Mutating a nanobody against a bacterial phosphatase-domain protein

The target is a phosphotyrosine protein phosphatase I domain-containing protein from Pseudomonadota: MTDSRIYNVLFLCTGNSARSIMAEALMNHWGGGQFRAFSAGSQPTGTVNPFALKQLREARLPTGGYRSKSWDEFAGAGAPVMDFVFTVCDNAANEVCPVWPGQPMTAHWGVEDPAAFLGSEADKDRAFFRAFETLQRRIQLLLSLPIASLDSMALQTQVDEIGKA

The starting binder is a nanobody (VHH): EVQLVESGGGLVQPGGSLTLSCAASGSTFGIGIMAWYRQAPGKKRELVAGISSSGGANYADSVKGRFTISRDNAKNSVYLQMNSLRAEDTAVYYCAVFLIGSGGYEHWGQGTLVTVSS

Predicted structure:
Amino acid sequence: MTDSRIYNVLFLCTGNSARSIMAEALMNHWGGGQFRAFSAGSQPTGTVNPFALKQLREARLPTGGYRSKSWDEFAGAGAPVMDFVFTVCDNAANEVCPVWPGQPMTAHWGVEDPAAFLGSEADKDRAFFRAFETLQRRIQLLLSLPIASLDSMALQTQVDEIGKA
Amino acid sequence: EVQLVESGGGLVQPGGSLTLSCAASGSTFGIGIMAWYRQAPGKKRELVAGISSSGGANYADSVKGRFTISRDNAKNSVYLQMNSLRAEDTAVYYCAVFLIGSGGYEHWGQGTLVTVSS
Repeated sequence: MTDSRIYNVLFLCTGNSARSIMAEALMNHWGGGQFRAFSAGSQPTGTVNPFALKQLREARLPTGGYRSKSWDEFAGAGAPVMDFVFTVCDNAANEVCPVWPGQPMTAHWGVEDPAAFLGSEADKDRAFFRAFETLQRRIQLLLSLPIASLDSMALQTQVDEIGKA
Repeated sequence: EVQLVESGGGLVQPGGSLTLSCAASGSTFGIGIMAWYRQAPGKKRELVAGISSSGGANYADSVKGRFTISRDNAKNSVYLQMNSLRAEDTAVYYCAVFLIGSGGYEHWGQGTLVTVSS
């Protein structure tokens, strides 16, 4: 008698401009009516990185509507209650985050900062592609889990292991 | 300012069929998941089915094999084909739309009543 549901997942990175934006877009695409994705940052830059948008376009994913925004938007009474919160950069894992309503399952899915690469536009394109592929692989692994039938300890273990992939 | 209009509810005998429709209008940029929820008297609202913009569908266990969700992205519309209806399917059915990149805002229709009774 397990009811299906739409899960809410929040991807965090300090600036909410690159990795967390790509993760949000990937989960919206692959989530298959099962997941609703969000992203936020502790110190939002205020703009989405153009290389992140370029990567989404090349993957034929929608680019409209994404914005760099504060994680405070997700701590208030009117915010969606999250089922999962994933940090996708190393700085976010070490930050003191808000107490999230509903005590979501948390895990660290850190990805190397593609915006930190100095070099040609092609070097930056390659760095963003690698980050995108890592995030895509992890999201697809999560979606392969029998989330509704795993107990919370077993699910936490699997989710933590995905962050190493 | 997304506006949702449901239709297709009504009274039907057990074993019968209905098709629910919901059209989204207004600012519909970036529609992600479209979904049907239902709420029976005295019960919590529950997900019936959801469908992504790419067509991936998710169903409640209680309706699998009997209900089919579909969408027409050109019309910003979502449909629920309900077959082999049972008394326990009696509920108000709500259309919901989740915008991509909206920061989590969802939009809900007014609901359409489905009554399964002999």

The site takes in the target's N-terminal loop around R5 and I6, the loop from G32 to Q34 with the helix before it, the strand carrying R36, and a loop around Y66. Numbering is sequential along each chain, with no antibody scheme applied. All structures and outcomes here are computed rather than measured, reflecting how a model scores the interface. Each mutant is compared with its parent, the best design so far.

Mutant 1. Problem: What does E to D at position 106, in CDR3, do? Solution: Predicted binding is improved, and this mutant becomes the parent. Binder E106 forms a salt bridge with target R36, and D106 keeps it with a side chain one methylene shorter. The contacts do not explain the gain, though a less flexible acid may pay less to settle against the arginine.

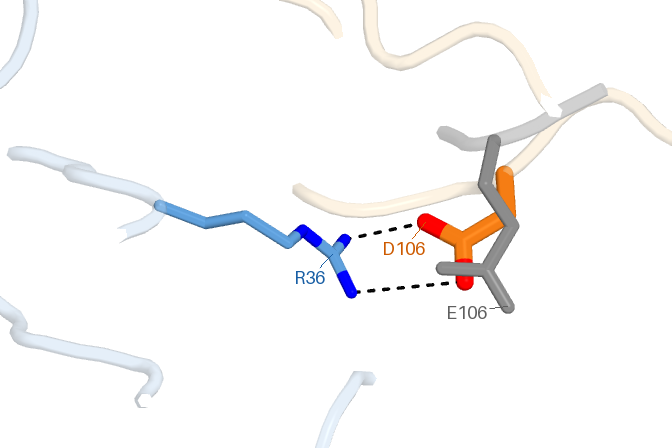
E to D at position 106 beside target R36, with the old side chain gray, the new one orange and the target blue. Throughout, dashed lines are the polar contacts of just the one model drawn; the text counts only contacts that most of the models share.

Mutant 2. Problem: How does I to Q at position 33, in CDR1, fare? Solution: It ranks far worse. Binder I33 rests against target I6, G33 and R36, whereas the glutamine mutant cannot be placed on the target with confidence. A flexible polar amide is probably a poor substitute for a compact hydrocarbon next to the target's isoleucine.

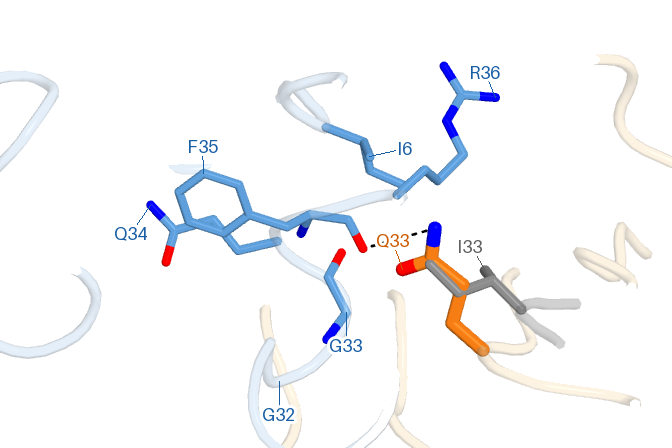
I to Q at position 33, with target I6 and G32 through R36.

Mutant 3. Problem: What follows from G to S at position 101, in CDR3? Solution: The mutant is a much poorer predicted binder. The backbone of binder G101 hydrogen bonds to target R67, and with serine no reliable arrangement of the complex emerges. The loop may need glycine's backbone freedom here, or may lack room for a side chain.

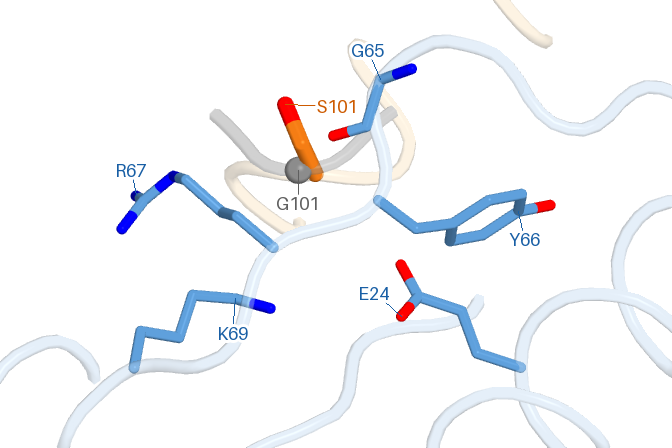
G to S at position 101, laid onto the parent's pose, near target E24, G65, Y66, R67 and K69.

Mutant 4. Problem: What happens with D to S at position 106? Solution: Predicted binding is sharply reduced. Binder D106 pairs with target R36, while the serine mutant has no well-defined position on the target. A hydroxyl can hydrogen bond but cannot balance arginine's positive charge, so the missing salt bridge is the likely cause.

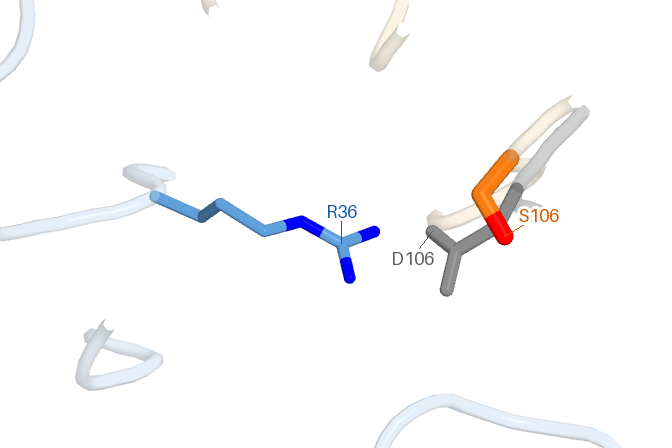
D to S at position 106, with target R36.

Mutant 5. Problem: Where does G to N at position 56, in CDR2, rank? Solution: It is far inferior by the score. Binder G56 and target G33 share a hydrogen bond between their backbones, and with asparagine the docking becomes uncertain. Glycine lets main chains approach closely, which a side chain plausibly hinders.

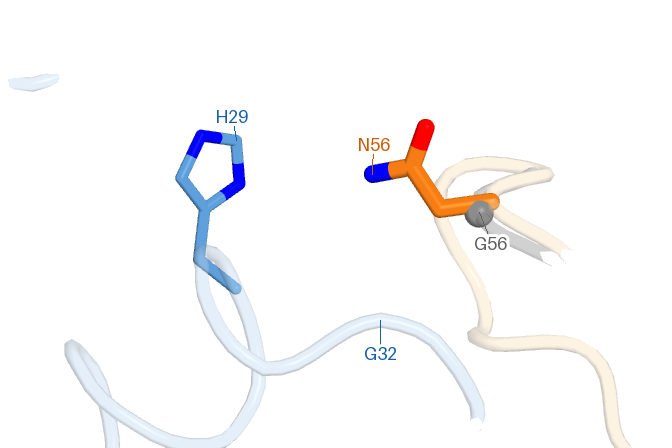
G to N at position 56, overlaid on the parent's pose, with target H29 and G32.

Mutant 6. Problem: What is the effect of I to H at position 100, in CDR3? Solution: The modelled interface deteriorates. Binder I100 lies against target G65 and Y66, but histidine only grazes these residues and the nearby N28 and G64. The flat, polar ring seems to fit this surface less snugly than a branched aliphatic group.

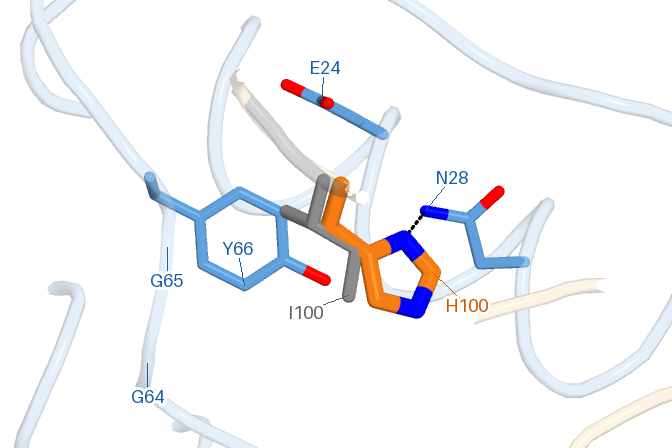
I to H at position 100, among target E24, N28, G64, G65 and Y66.

Mutant 7. Problem: How does F to Q at position 98, in CDR3, compare with the parent? Solution: It ranks much worse. Binder F98 leans on target R36, and the glutamine mutant yields no trustworthy complex. An aromatic ring offers a broad face to arginine's carbon chain and charged head, support that an amide probably cannot match.

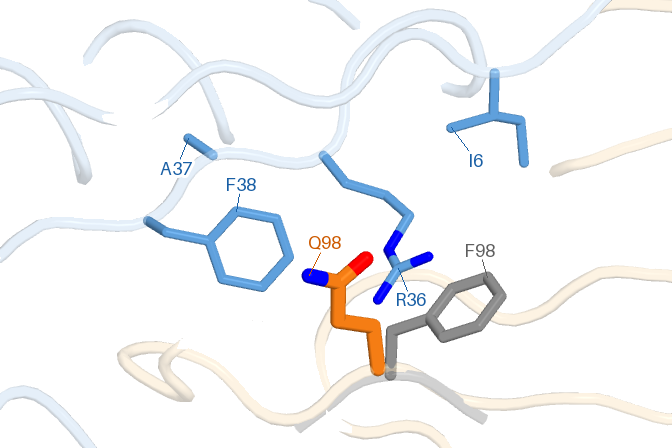
F to Q at position 98, laid onto the parent's pose, with target I6, R36, A37 and F38.

Mutant 8. Problem: What does G to I at position 56 bring? Solution: Predicted binding is reduced. The isoleucine touches target H29 and G32, but the backbone hydrogen bond from binder G56 to target G33 disappears, as does a bond from binder N58 to the same residue's backbone. Together with the asparagine result, this suggests that bulk at 56 disrupts a close fit that new packing cannot replace.

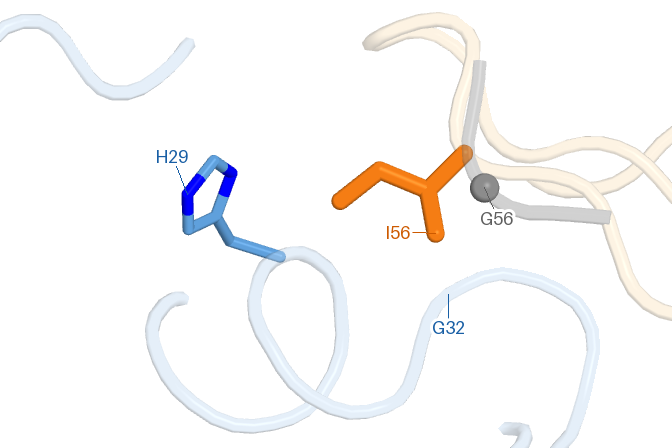
G to I at position 56, beside target H29 and G32.

Mutant 9. Problem: What happens with S to N at position 52, in CDR2? Solution: The mutant is a far better predicted binder and becomes the parent. Binder S52 simply sits against target G32. N52 keeps that contact and adds hydrogen bonds to the backbone of target N28 and H29, near the end of a helix. Its longer amide probably reaches backbone groups that serine cannot. The bond from binder N58 to target G33 is lost here too, so it appears dispensable.

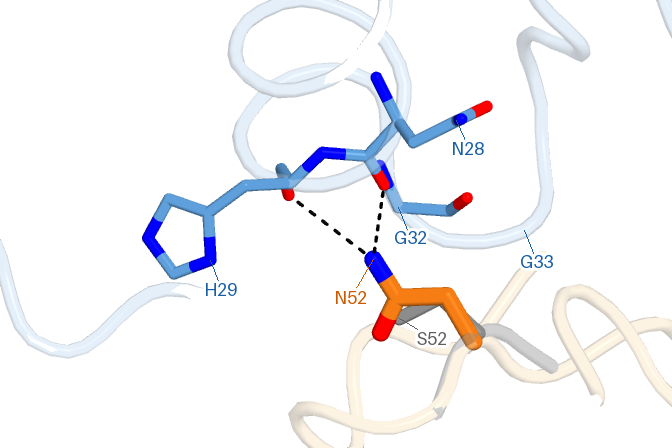
S to N at position 52, with target N28, H29, G32 and G33.

Mutant 10. Problem: How does L to S at position 99, in CDR3, fare? Solution: The modelled interface improves, and the mutation is carried forward. Binder L99 has no lasting contact with the target, whereas the backbone of S99 hydrogen bonds to target R36. Binder I100 moves from target G65 and Y66 to R36, binder G101 loses its bond to target R67, and binder N52 gains a bond to the backbone of target G32. Because the new bond at 99 uses the main chain, serine may help by letting the loop settle differently.

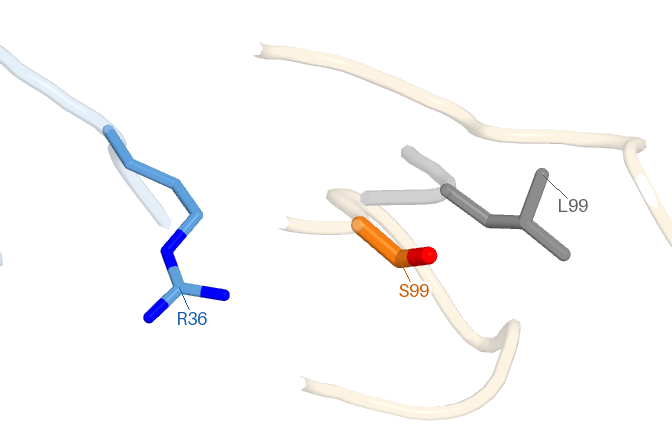
L to S at position 99, beside target R36.

Mutant 11. Problem: What follows from S to I at position 99? Solution: It ranks worse. Like the earlier leucine, isoleucine makes no consistent target contact, and the backbone bond to target R36 goes. Binder I100 returns from R36 to target G65 and Y66, binder F29 meets target G64, and binder N52 loses its bond to target G32. This near reversal suggests that a bulky aliphatic residue at 99 favors the earlier loop arrangement.

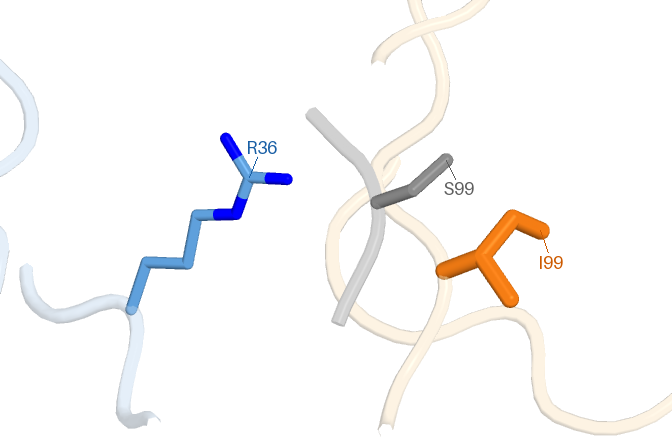
S to I at position 99, with target R36.

Mutant 12. Problem: What is the effect of Y to F at position 105, in CDR3? Solution: Predicted binding is greatly reduced. Binder Y105 nestles against target A79 and P80, while F105 gives up that packing and instead makes a backbone hydrogen bond to target R36. Only a hydroxyl has been removed. It may help position the ring, but the contacts do not show why it matters so much.

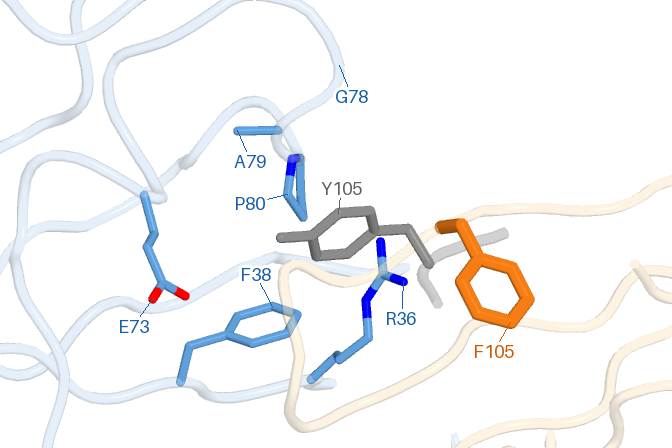
Y to F at position 105, with target R36, F38, E73 and G78 through P80.

Mutant 13. Problem: Where does I to Y at position 33 rank? Solution: By the score it is far inferior. The nanobody adopts a different pose, in which residue 33 leaves target I6, G33 and R36 for target L145, P146, L150 and Q158. The ring is probably too large for the original niche, and its new, mostly hydrophobic neighbors do not make up the loss.

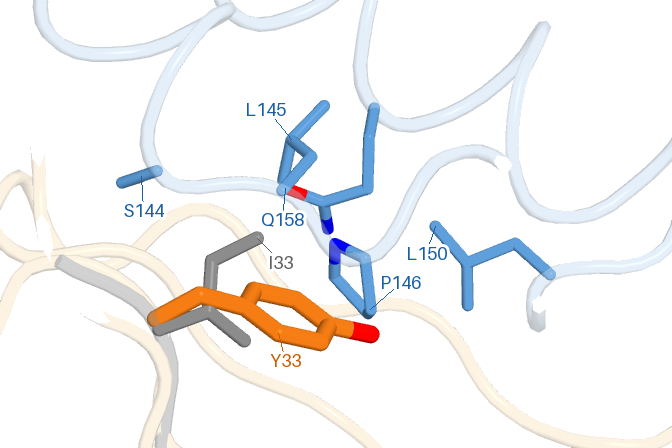
I to Y at position 33, with the parent laid onto the mutant's pose, near target L145, P146, L150 and Q158.

Mutant 14. Problem: What does D to L at position 106 do? Solution: The modelled interface deteriorates severely. Leucine cannot form aspartate's salt bridge with target R36, and the nanobody's placement becomes unreliable. The two side chains branch in a similar way, which points to charge and polarity, more than shape, as the requirement.

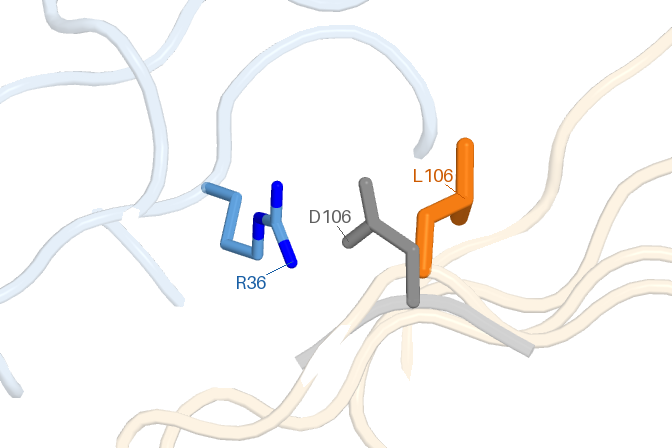
D to L at position 106, overlaid on the parent's pose, beside target R36.

Mutant 15. Problem: How does D to G at position 106 compare? Solution: It ranks far worse. With no side chain left to pair with target R36, the model finds no convincing complex. Serine, leucine and glycine differ widely but are all uncharged, so the lost negative charge is the simplest shared explanation.

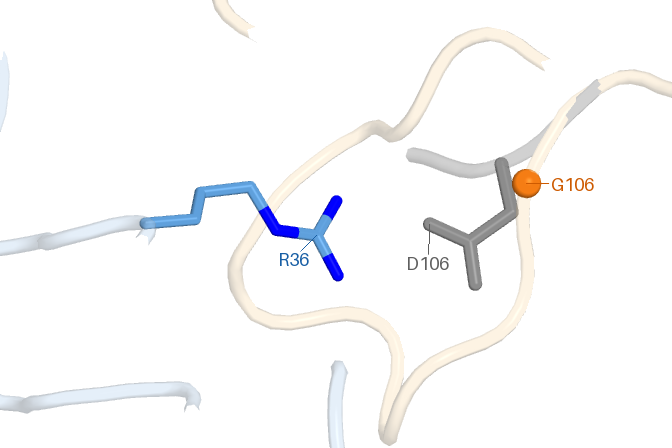
D to G at position 106, laid onto the parent's pose, with target R36.

Mutant 16. Problem: What does N to L at position 52 bring? Solution: The result is a much poorer predicted binder. Binder N52 hydrogen bonds to the backbone of target N28, H29 and G32, whereas the leucine mutant cannot be docked with any certainty. Leucine is of similar size but has no polar group, so it presumably leaves that backbone without a partner.

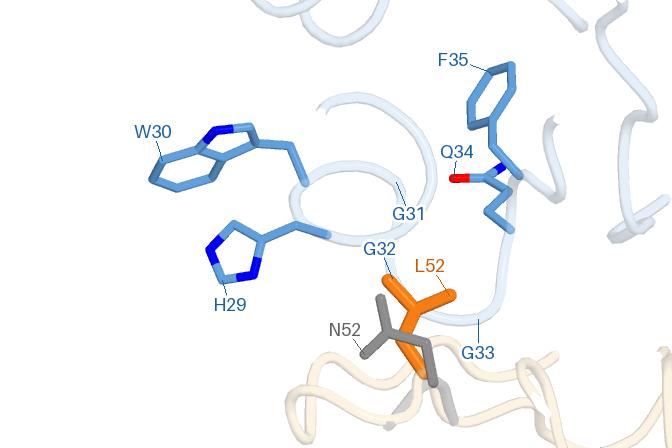
N to L at position 52, overlaid on the parent's pose, with target H29 through F35.

Mutant 17. Problem: What happens with S to N at position 54, in CDR2? Solution: Predicted binding is reduced. Both serine and asparagine hydrogen bond to target H29, so the contacts leave the drop unexplained. The larger amide may make the same bond with less comfortable geometry.

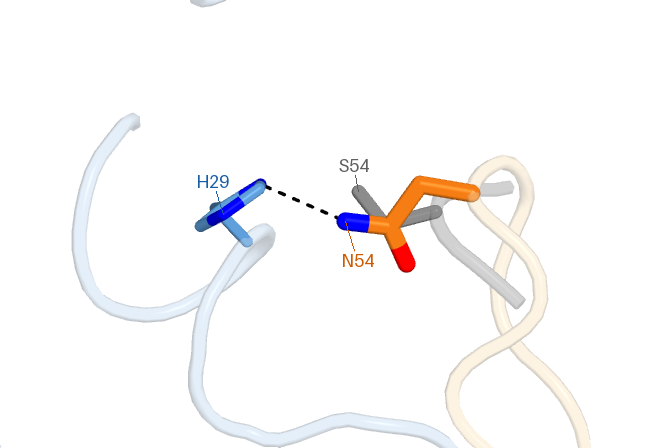
S to N at position 54, beside target H29.

Mutant 18. Problem: How does I to L at position 33 fare? Solution: It ranks far worse. Leucine still touches target I6 and G33 but no longer R36. Elsewhere, binder L47 loses target S4, binder F98 loses target I6, and binder S99 loses its backbone bond to target R36. New contacts from binder F29, N58 and I100, to target G64, R5 and G65 respectively, do not compensate. Since leucine and isoleucine are isomers, the position of the branch appears to matter for seating the whole interface.

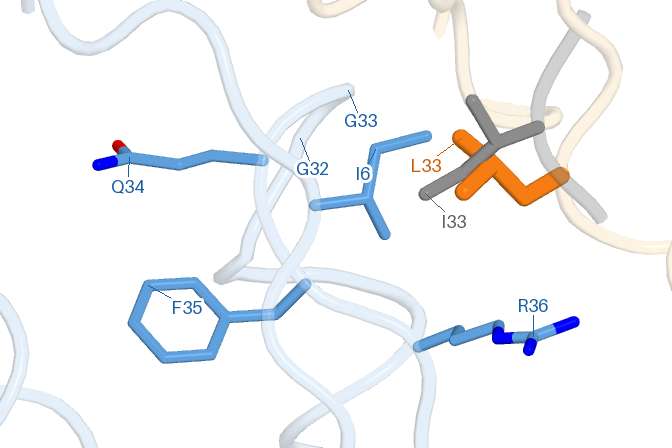
I to L at position 33, with target I6 and G32 through R36.

The best design overall is mutant 10, which ranks far better than the start. It combines E to D at position 106, S to N at position 52 and L to S at position 99, and its interface is predicted with confidence.

Its sequence is: EVQLVESGGGLVQPGGSLTLSCAASGSTFGIGIMAWYRQAPGKKRELVAGINSSGGANYADSVKGRFTISRDNAKNSVYLQMNSLRAEDTAVYYCAVFSIGSGGYDHWGQGTLVTVSS

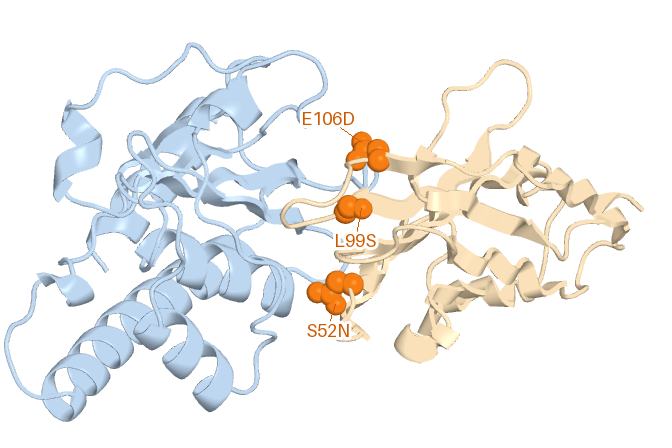
The whole final complex, with the target pale blue, the binder pale orange and the side chains that differ from the start as orange spheres.

The predictions favor a binder that surrounds target R36. That means an acid at binder position 106, preferably aspartate, with phenylalanine at 98 and isoleucine at 33 and 100 pressed against the arginine. Serine at 99 is preferred to leucine or isoleucine, apparently because it lets the backbone join in. Beside this cluster, tyrosine at 105 covers target A79 and P80.

Along target N28 to G33, the predictions favor hydrogen bonds and a close fit from CDR2: asparagine at 52 for the target's backbone, serine at 54 for target H29, and glycine at 56 against target G33. They disfavor an uncharged residue at 106, leucine at 52, added bulk at 54 or 56, and polar replacements at 33, 98 or 100. Glycine is also preferred to serine at 101, though that comparison precedes the change at 99. Even conservative swaps are best avoided at 33 and 105, where leucine and phenylalanine respectively cut predicted binding sharply.